# Substitutions in a minibinder against a cyclic nucleotide-binding domain

The binder covered a patch of helices and strands on a cyclic nucleotide-binding domain-containing protein from Flavobacteriaceae. The helices presented acidic and nonpolar side chains, while the strands and an adjoining loop carried basic ones. Every structure and binding outcome described here was computed rather than measured.

Target sequence: MDLLLENIAKYVSLTKDEQEIVMEYFKIRNYPSKSILLDCGEVCKKYLFVLSGVLRNYTLDDNAIEHTVSFATKGEWITDMRSLVFDTPCNSFIQVLGDARVIVLNRCDQLALFDEVPMMERYFRILVENAVVANQERMLENFSLSAERRYKKFIKRFPNIVEDVSQKDIASYLGVTPEFFSRIKRGRINN

Starting binder: GSEEEKLIELLKEMYEKYMEILQDDPEAREELRESYEEVMAESGKGDQKKLARLAKILLRNGNQAVKDKDPERLEDLEDLAAEIEKVIEKLE

A model of the two together, with the target as the first chain:
Amino acid sequence: MDLLLENIAKYVSLTKDEQEIVMEYFKIRNYPSKSILLDCGEVCKKYLFVLSGVLRNYTLDDNAIEHTVSFATKGEWITDMRSLVFDTPCNSFIQVLGDARVIVLNRCDQLALFDEVPMMERYFRILVENAVVANQERMLENFSLSAERRYKKFIKRFPNIVEDVSQKDIASYLGVTPEFFSRIKRGRINN
Amino acid sequence: GSEEEKLIELLKEMYEKYMEILQDDPEAREELRESYEEVMAESGKGDQKKLARLAKILLRNGNQAVKDKDPERLEDLEDLAAEIEKVIEKLE
Repeated sequence: MDLLLENIAKYVSLTKDEQEIVMEYFKIRNYPSKSILLDCGEVCKKYLFVLSGVLRNYTLDDNAIEHTVSFATKGEWITDMRSLVFDTPCNSFIQVLGDARVIVLNRCDQLALFDEVPMMERYFRILVENAVVANQERMLENFSLSAERRYKKFIKRFPNIVEDVSQKDIASYLGVTPEFFSRIKRGRINN
Repeated sequence: GSEEEKLIELLKEMYEKYMEILQDDPEAREELRESYEEVMAESGKGDQKKLARLAKILLRNGNQAVKDKDPERLEDLEDLAAEIEKVIEKLE
């Protein structure tokens, strides 16, 4: 819980009483490696905040090939925003990589929390703005940068992720084959 | 006081109804069990506003779980939910 309160404090100020109220809405959960926290076709009902471990959001194409959309690591939120906001079935999965501790916020509780502690609505607005900017930057990089340059940016974004995430999943995130990714790494390491 | 005791009695009854309806949803049952235990642990401590907030959380999440699983059964709970909400208002 202290990590979440520290994260909130980066953007908004809560009184001690407000912090206590906020903590009543959040639940800590522990998940073993490979747990599926959102399965394709379900309606997403939860926001997830990572206390430890890594969560991966991915989709399947018509050939059942996984395409990694994003990762969330310590101190980050993850959800399927479209499914959560529109109350419609999702097209993606959220999977635990390694063992993870997360804070779970149910959507109905989030909305009630905004009424009771309005500053939390400001907090989530800032988070969404930051996420939109990050997604736009990633999209532009995919158009303009080589896979090697995108890997360099990935390592800066997630400096400790290789301890928890397979080479296959990283290659998937970069949109390259595992074999091609291996050559990118070998060239960087050797040079 | 007697309003707190009335709330606890009504919440026990509502919790039993949630558990009956959600027999085949172990994740929802575990969430609601944890929420119910938090309400019961707060009972008798004298912080009526906190008890009211925890009761609202249990009621909201229980009703949402029933709605997601079997929305017809939600109508069966309306009178009890309304009675619980009235008692919660007295504690706020």

Initially, binder helix 2 faced target K27, R29 and K46, and helix 3 ran from target E24 past D109 to K45. All substitutions were in the binder, and each step modified the running best, at first the starting design.

## Step 1: E38→W + D68→E

Binder E38 formed a salt bridge with target K27, as did D68 with target K45. The variant scored below the running best and was dropped. W38 rested against target E24 and E68 against target K45, while helix 3 lost some other contacts. The new packing probably failed to replace the salt bridges.

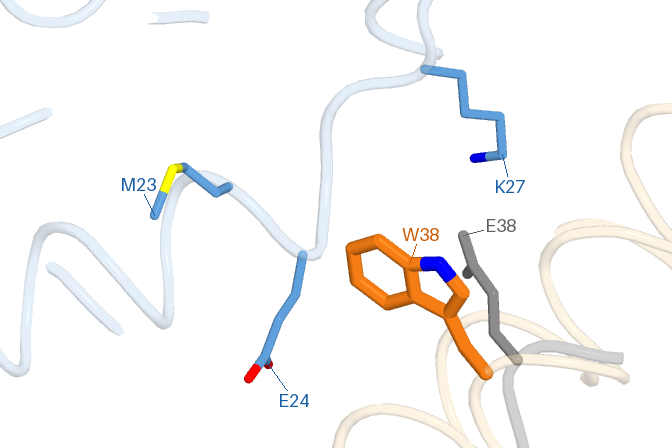
E38→W near target M23, E24 and K27, with the old side chain gray, the new one orange and target residues blue. Only one of the repeated predictions is pictured each time, with dashes for its possible hydrogen bonds; the text counts only contacts that most of the models share.

## Step 2: R53→Q + I57→H

Binder R53 touched target I21 and paired with target E24 and E116, while I57 lay against target E24 and Y25. Predicted affinity fell sharply, and the pair was discarded. No reliable binding position emerged, perhaps because a complementary charge and a nonpolar contact disappeared together.

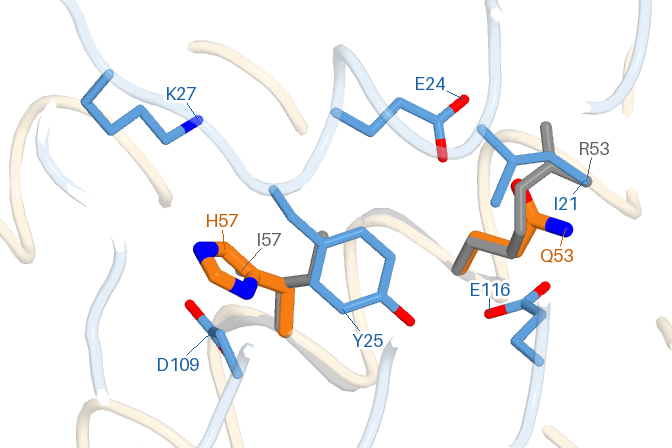
R53→Q + I57→H overlaid on the earlier pose, with target I21, E24, Y25 and E116.

## Step 3: Q64→R + K86→E

Binder Q64 contacted target C108, whereas K86, in helix 4, had no consistent partner. These substitutions were predicted to weaken binding greatly and were not kept. The binder's placement became uncertain. Arginine may have been repelled by target K45, although an indirect effect of E86 was also possible.

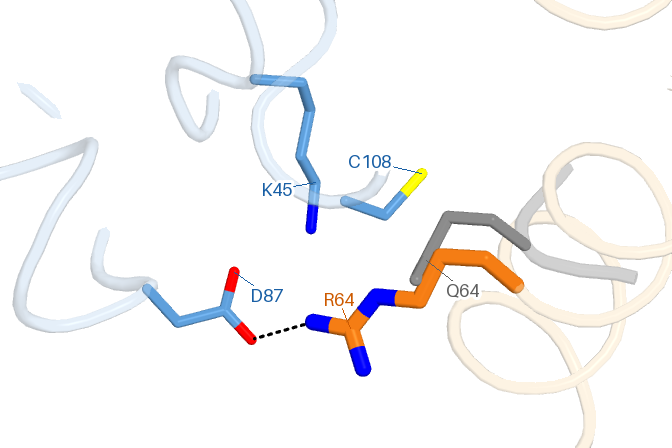
Q64→R with target K45, D87 and C108.

## Step 4: E34→L + D68→P

Binder E34 and D68 were salt-bridged to target R29 and K45, respectively. The variant was predicted to bind more weakly, so the running best stood. L34 only grazed target R29, P68 had no lasting contact, and binder L54 lost its hold on target E24. Lost charge pairing probably contributed, and proline may have disturbed helix 3.

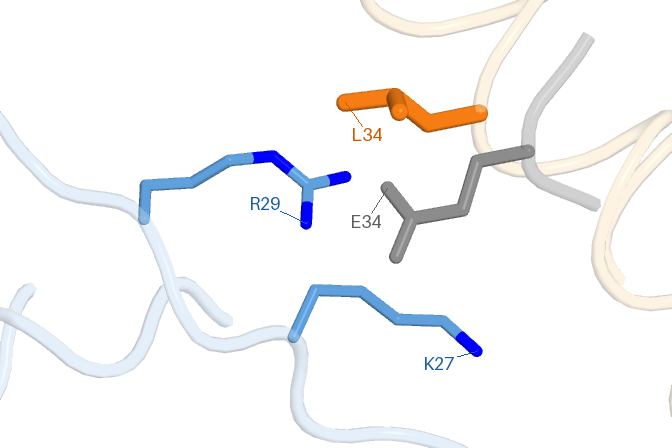
E34→L with target K27 and R29.

## Step 5: E31→H + D68→Y

Binder E31 paired with target K46, and D68 with neighbouring target K45. This design scored far below the running best and was set aside. It could not be placed confidently, plausibly because both lysines lost their acidic partners at once.

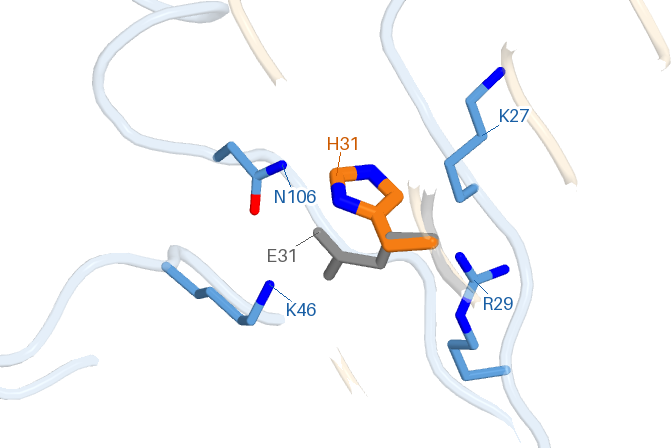
E31→H overlaid on the earlier pose, with target K27, R29, K46 and N106.

## Step 6: E34→D + L54→E

Binder E34 bridged to target R29, and L54 leaned on target E24. The pair was predicted to diminish binding severely and was rejected. With no dependable pose, the cause remained a guess: aspartate might have been too short for the bridge, and E54 might have repelled target E24.

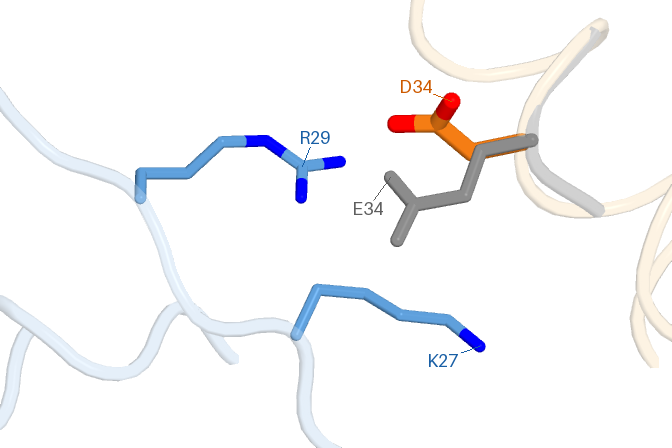
E34→D overlaid on the earlier pose, with target K27 and R29.

## Step 7: E34→N + D68→E

This step neutralized the partner of target R29 and lengthened that of target K45. Predicted affinity fell steeply, leaving the running best unchanged. The modelled complex was unreliable. Because E68 had allowed a defined pose in step 1, suspicion fell on N34 or the combination.

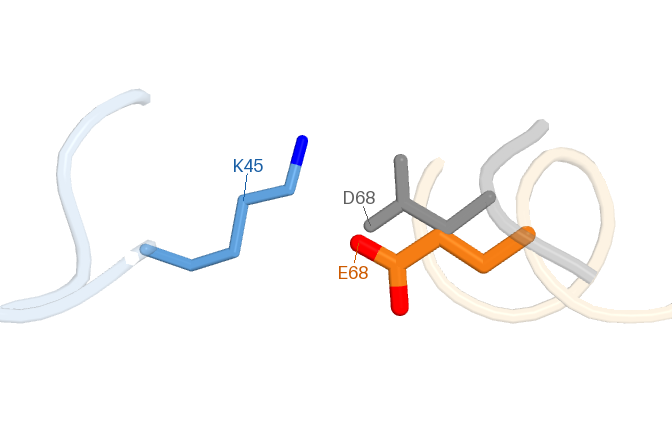
D68→E beside target K45.

## Step 8: E31→K + D68→E

Binder E31, paired with target K46, had its charge reversed, while D68, paired with target K45, was lengthened. The variant was predicted to bind much more weakly and was dropped. Its docking was unresolved, possibly because the new lysine faced an already basic surface.

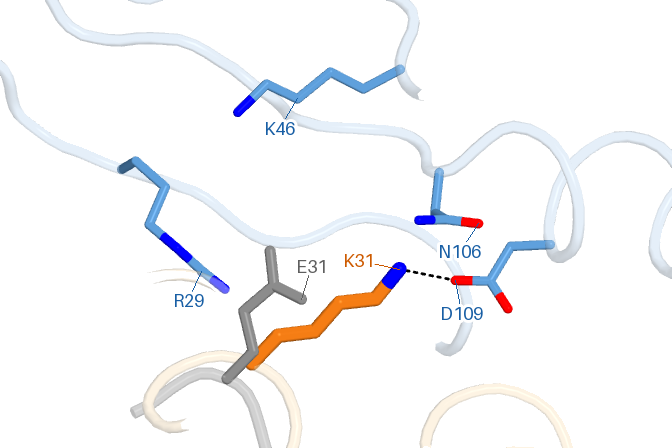
E31→K with target R29, K46, N106 and D109.

## Step 9: E31→L + D68→E

Leucine replaced the acid bridging to target K46, and glutamate the one bridging to target K45. The result scored far below the starting design, which remained the running best. No trustworthy pose was found. Leucine may have offered too little packing to offset the lost charge, though its effect was not isolated.

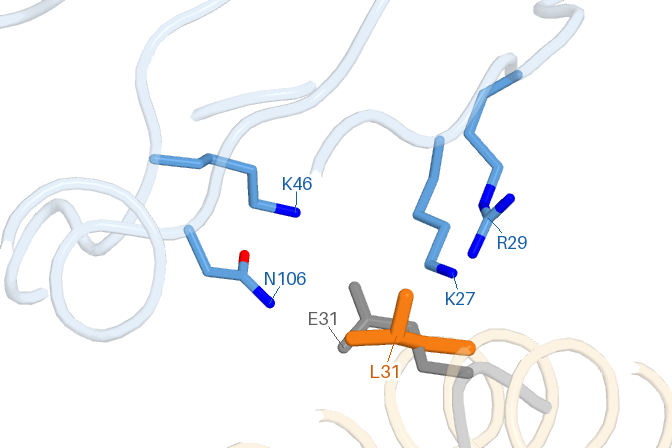
E31→L with target K27, R29, K46 and N106.

## Step 10: R60→E + Q64→D

Binder R60 paired with target D109 and lay against target C108 and A112. Binder Q64 also touched that cysteine. The two acids were predicted to weaken binding drastically and were discarded. Contacts could not be assigned, but repulsion from target D109 was a likely factor.

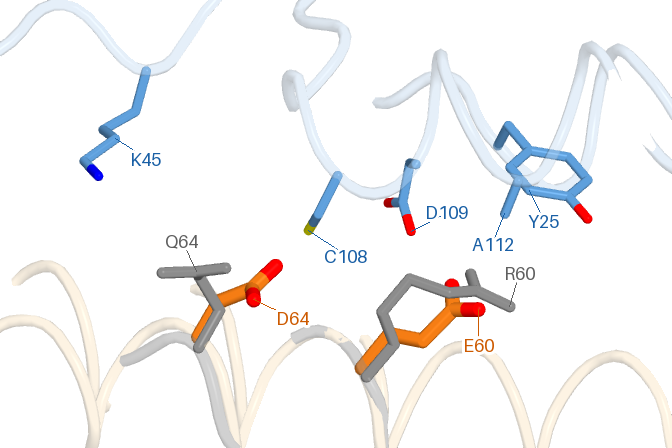
R60→E + Q64→D overlaid on the earlier pose, with target K45, C108, D109 and A112.

## Step 11: E31→W + Q64→M

Binder E31 held a salt bridge to target K46, and Q64 sat against target C108. Predicted affinity rose, and this variant became the running best.

W31 packed against target K27, V104 and N106, M64 kept the cysteine contact, and binder E27 took over the bridge to target K46. Meanwhile, binder R53 lost its bridge to target E116, and R60 its contact with target A112. A broad ring, backed by a replacement salt bridge, may have supplied what histidine, lysine and leucine could not. However, those three had all accompanied substitutions at binder position 68, and M64 could have shared the credit here.

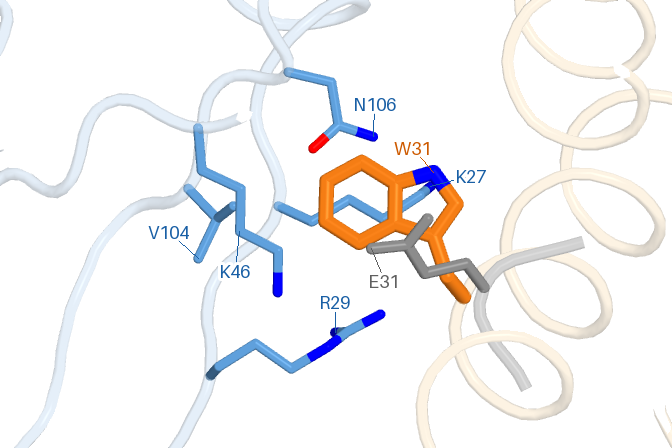
E31→W with target K27, R29, K46, V104 and N106.

## Step 12: E30→V + I57→K

Binder E30 only brushed target R29, while I57 nestled against target E24 and Y25. The variant scored far below the new running best and was abandoned. Its binding position was uncertain, as in step 2, suggesting that position 57 preferred a nonpolar side chain, although neither step changed it alone.

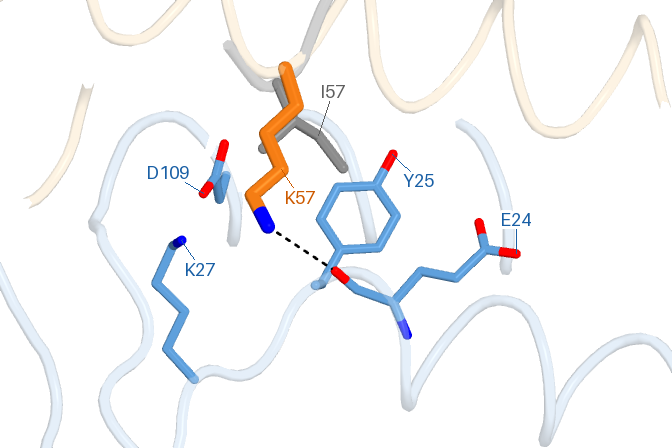
I57→K with target E24, Y25, K27 and D109.

## Step 13: E38→T + N61→S

Binder E38 paired with target K27, and N61 hydrogen-bonded to target N106 and D109. The pair was predicted to strengthen binding and was carried forward.

T38 made no persistent contact, and S61 scarcely reached the asparagine's former partners. Elsewhere, binder W31 gained packing against target R29, and binder S35 formed a hydrogen bond to target K27. The substituted residues' own contacts did not explain the gain, but smaller side chains may have let helix 2 settle more favorably.

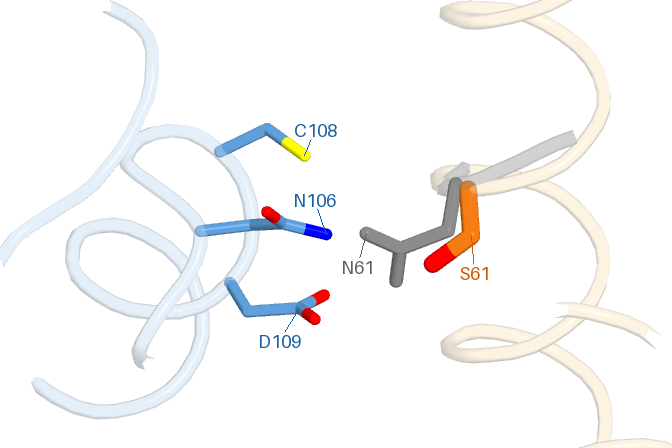
N61→S with target N106, C108 and D109.

## Step 14: R60→H + D68→E

Binder R60 touched target C108 and bridged to target D109, while D68 now only skimmed target K45. Predicted affinity fell a long way, and neither substitution was kept.

H60 packed against target C108 and hydrogen-bonded to its backbone, E68 touched target K45, and binder S61 hydrogen-bonded to target D109. These contacts apparently could not make up for the missing salt bridge and the reduced packing by binder W31, R53 and M64.

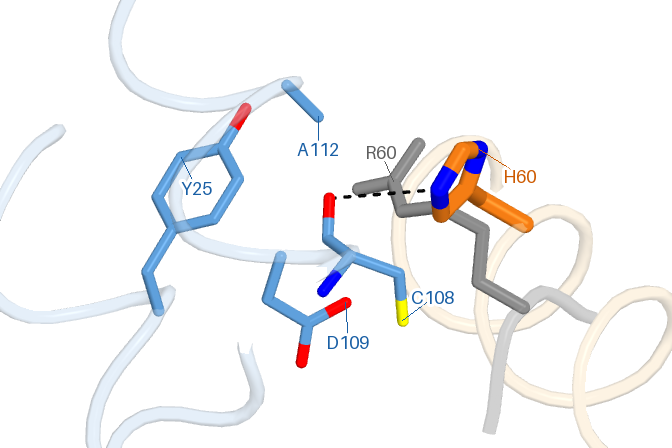
R60→H with target Y25, C108, D109 and A112.

## Step 15: R53→K + R60→K

In the running best, binder R53 touched target I21 and bridged to target E24 and E116, while R60 engaged target C108 and D109. The lysines were predicted to diminish binding greatly and were rejected. The pose became unreliable despite the conserved charge, hinting that at least one site needed arginine's reach or its multiple hydrogen-bond donors.

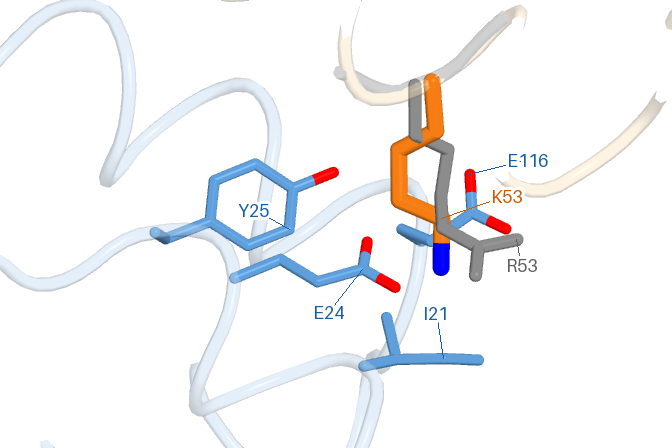
R53→K overlaid on the earlier pose, with target I21, E24, Y25 and E116.

## Step 16: E27→N + L54→T

Binder E27 supplied the salt bridge to target K46, and L54 rested on target E24. The variant was predicted to bind far more weakly and was dropped. No convincing complex was modelled. The lost charge, the smaller packing surface or both could have been responsible.

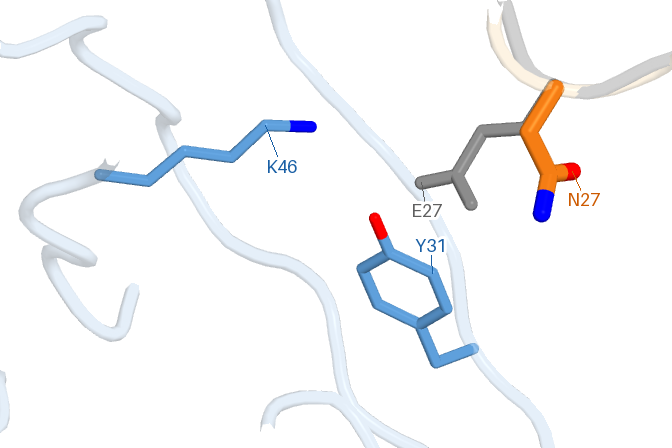
E27→N overlaid on the earlier pose, with target Y31 and K46.

## Final design: E31→W + E38→T + N61→S + Q64→M

The step 13 design was the best overall. It scored far above the start, with a confidently predicted interface in which M64 lay against target K45.

Final binder: GSEEEKLIELLKEMYEKYMEILQDDPEAREWLRESYETVMAESGKGDQKKLARLAKILLRSGNMAVKDKDPERLEDLEDLAAEIEKVIEKLE

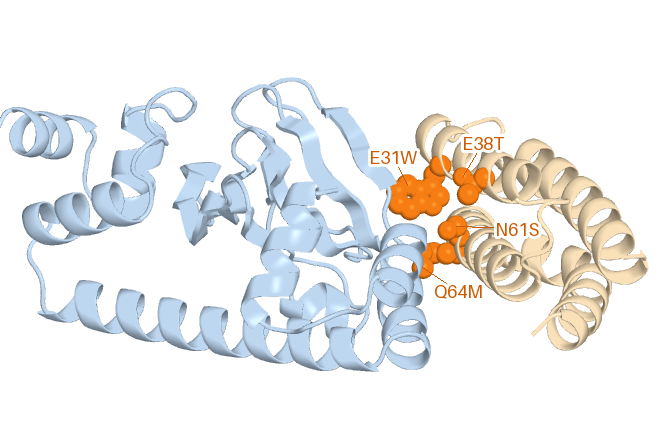
The final complex, with the target pale blue, the binder pale orange and side chains that differ from the start as orange spheres.

## What the target wanted from a binder

Because substitutions came in pairs, preferences at single positions remained inferences. On binder helix 2, the predictions favored a large aromatic residue at 31, flanked by glutamates at 27 and 34 for target K46 and R29, with S35 hydrogen-bonding to target K27. On helix 3, they favored arginines at 53 and 60 for target E24, E116 and D109, and nonpolar side chains at 54, 57 and 64. Small polar residues suited binder positions 38 and 61.

The predictions argued against placing like charges opposite each other, removing acidic partners of target R29 or K46 without replacement, exchanging both arginines for lysine, or making positions 54 and 57 polar. Every variant that altered binder D68 also scored below the running best, so aspartate remained the safer choice there.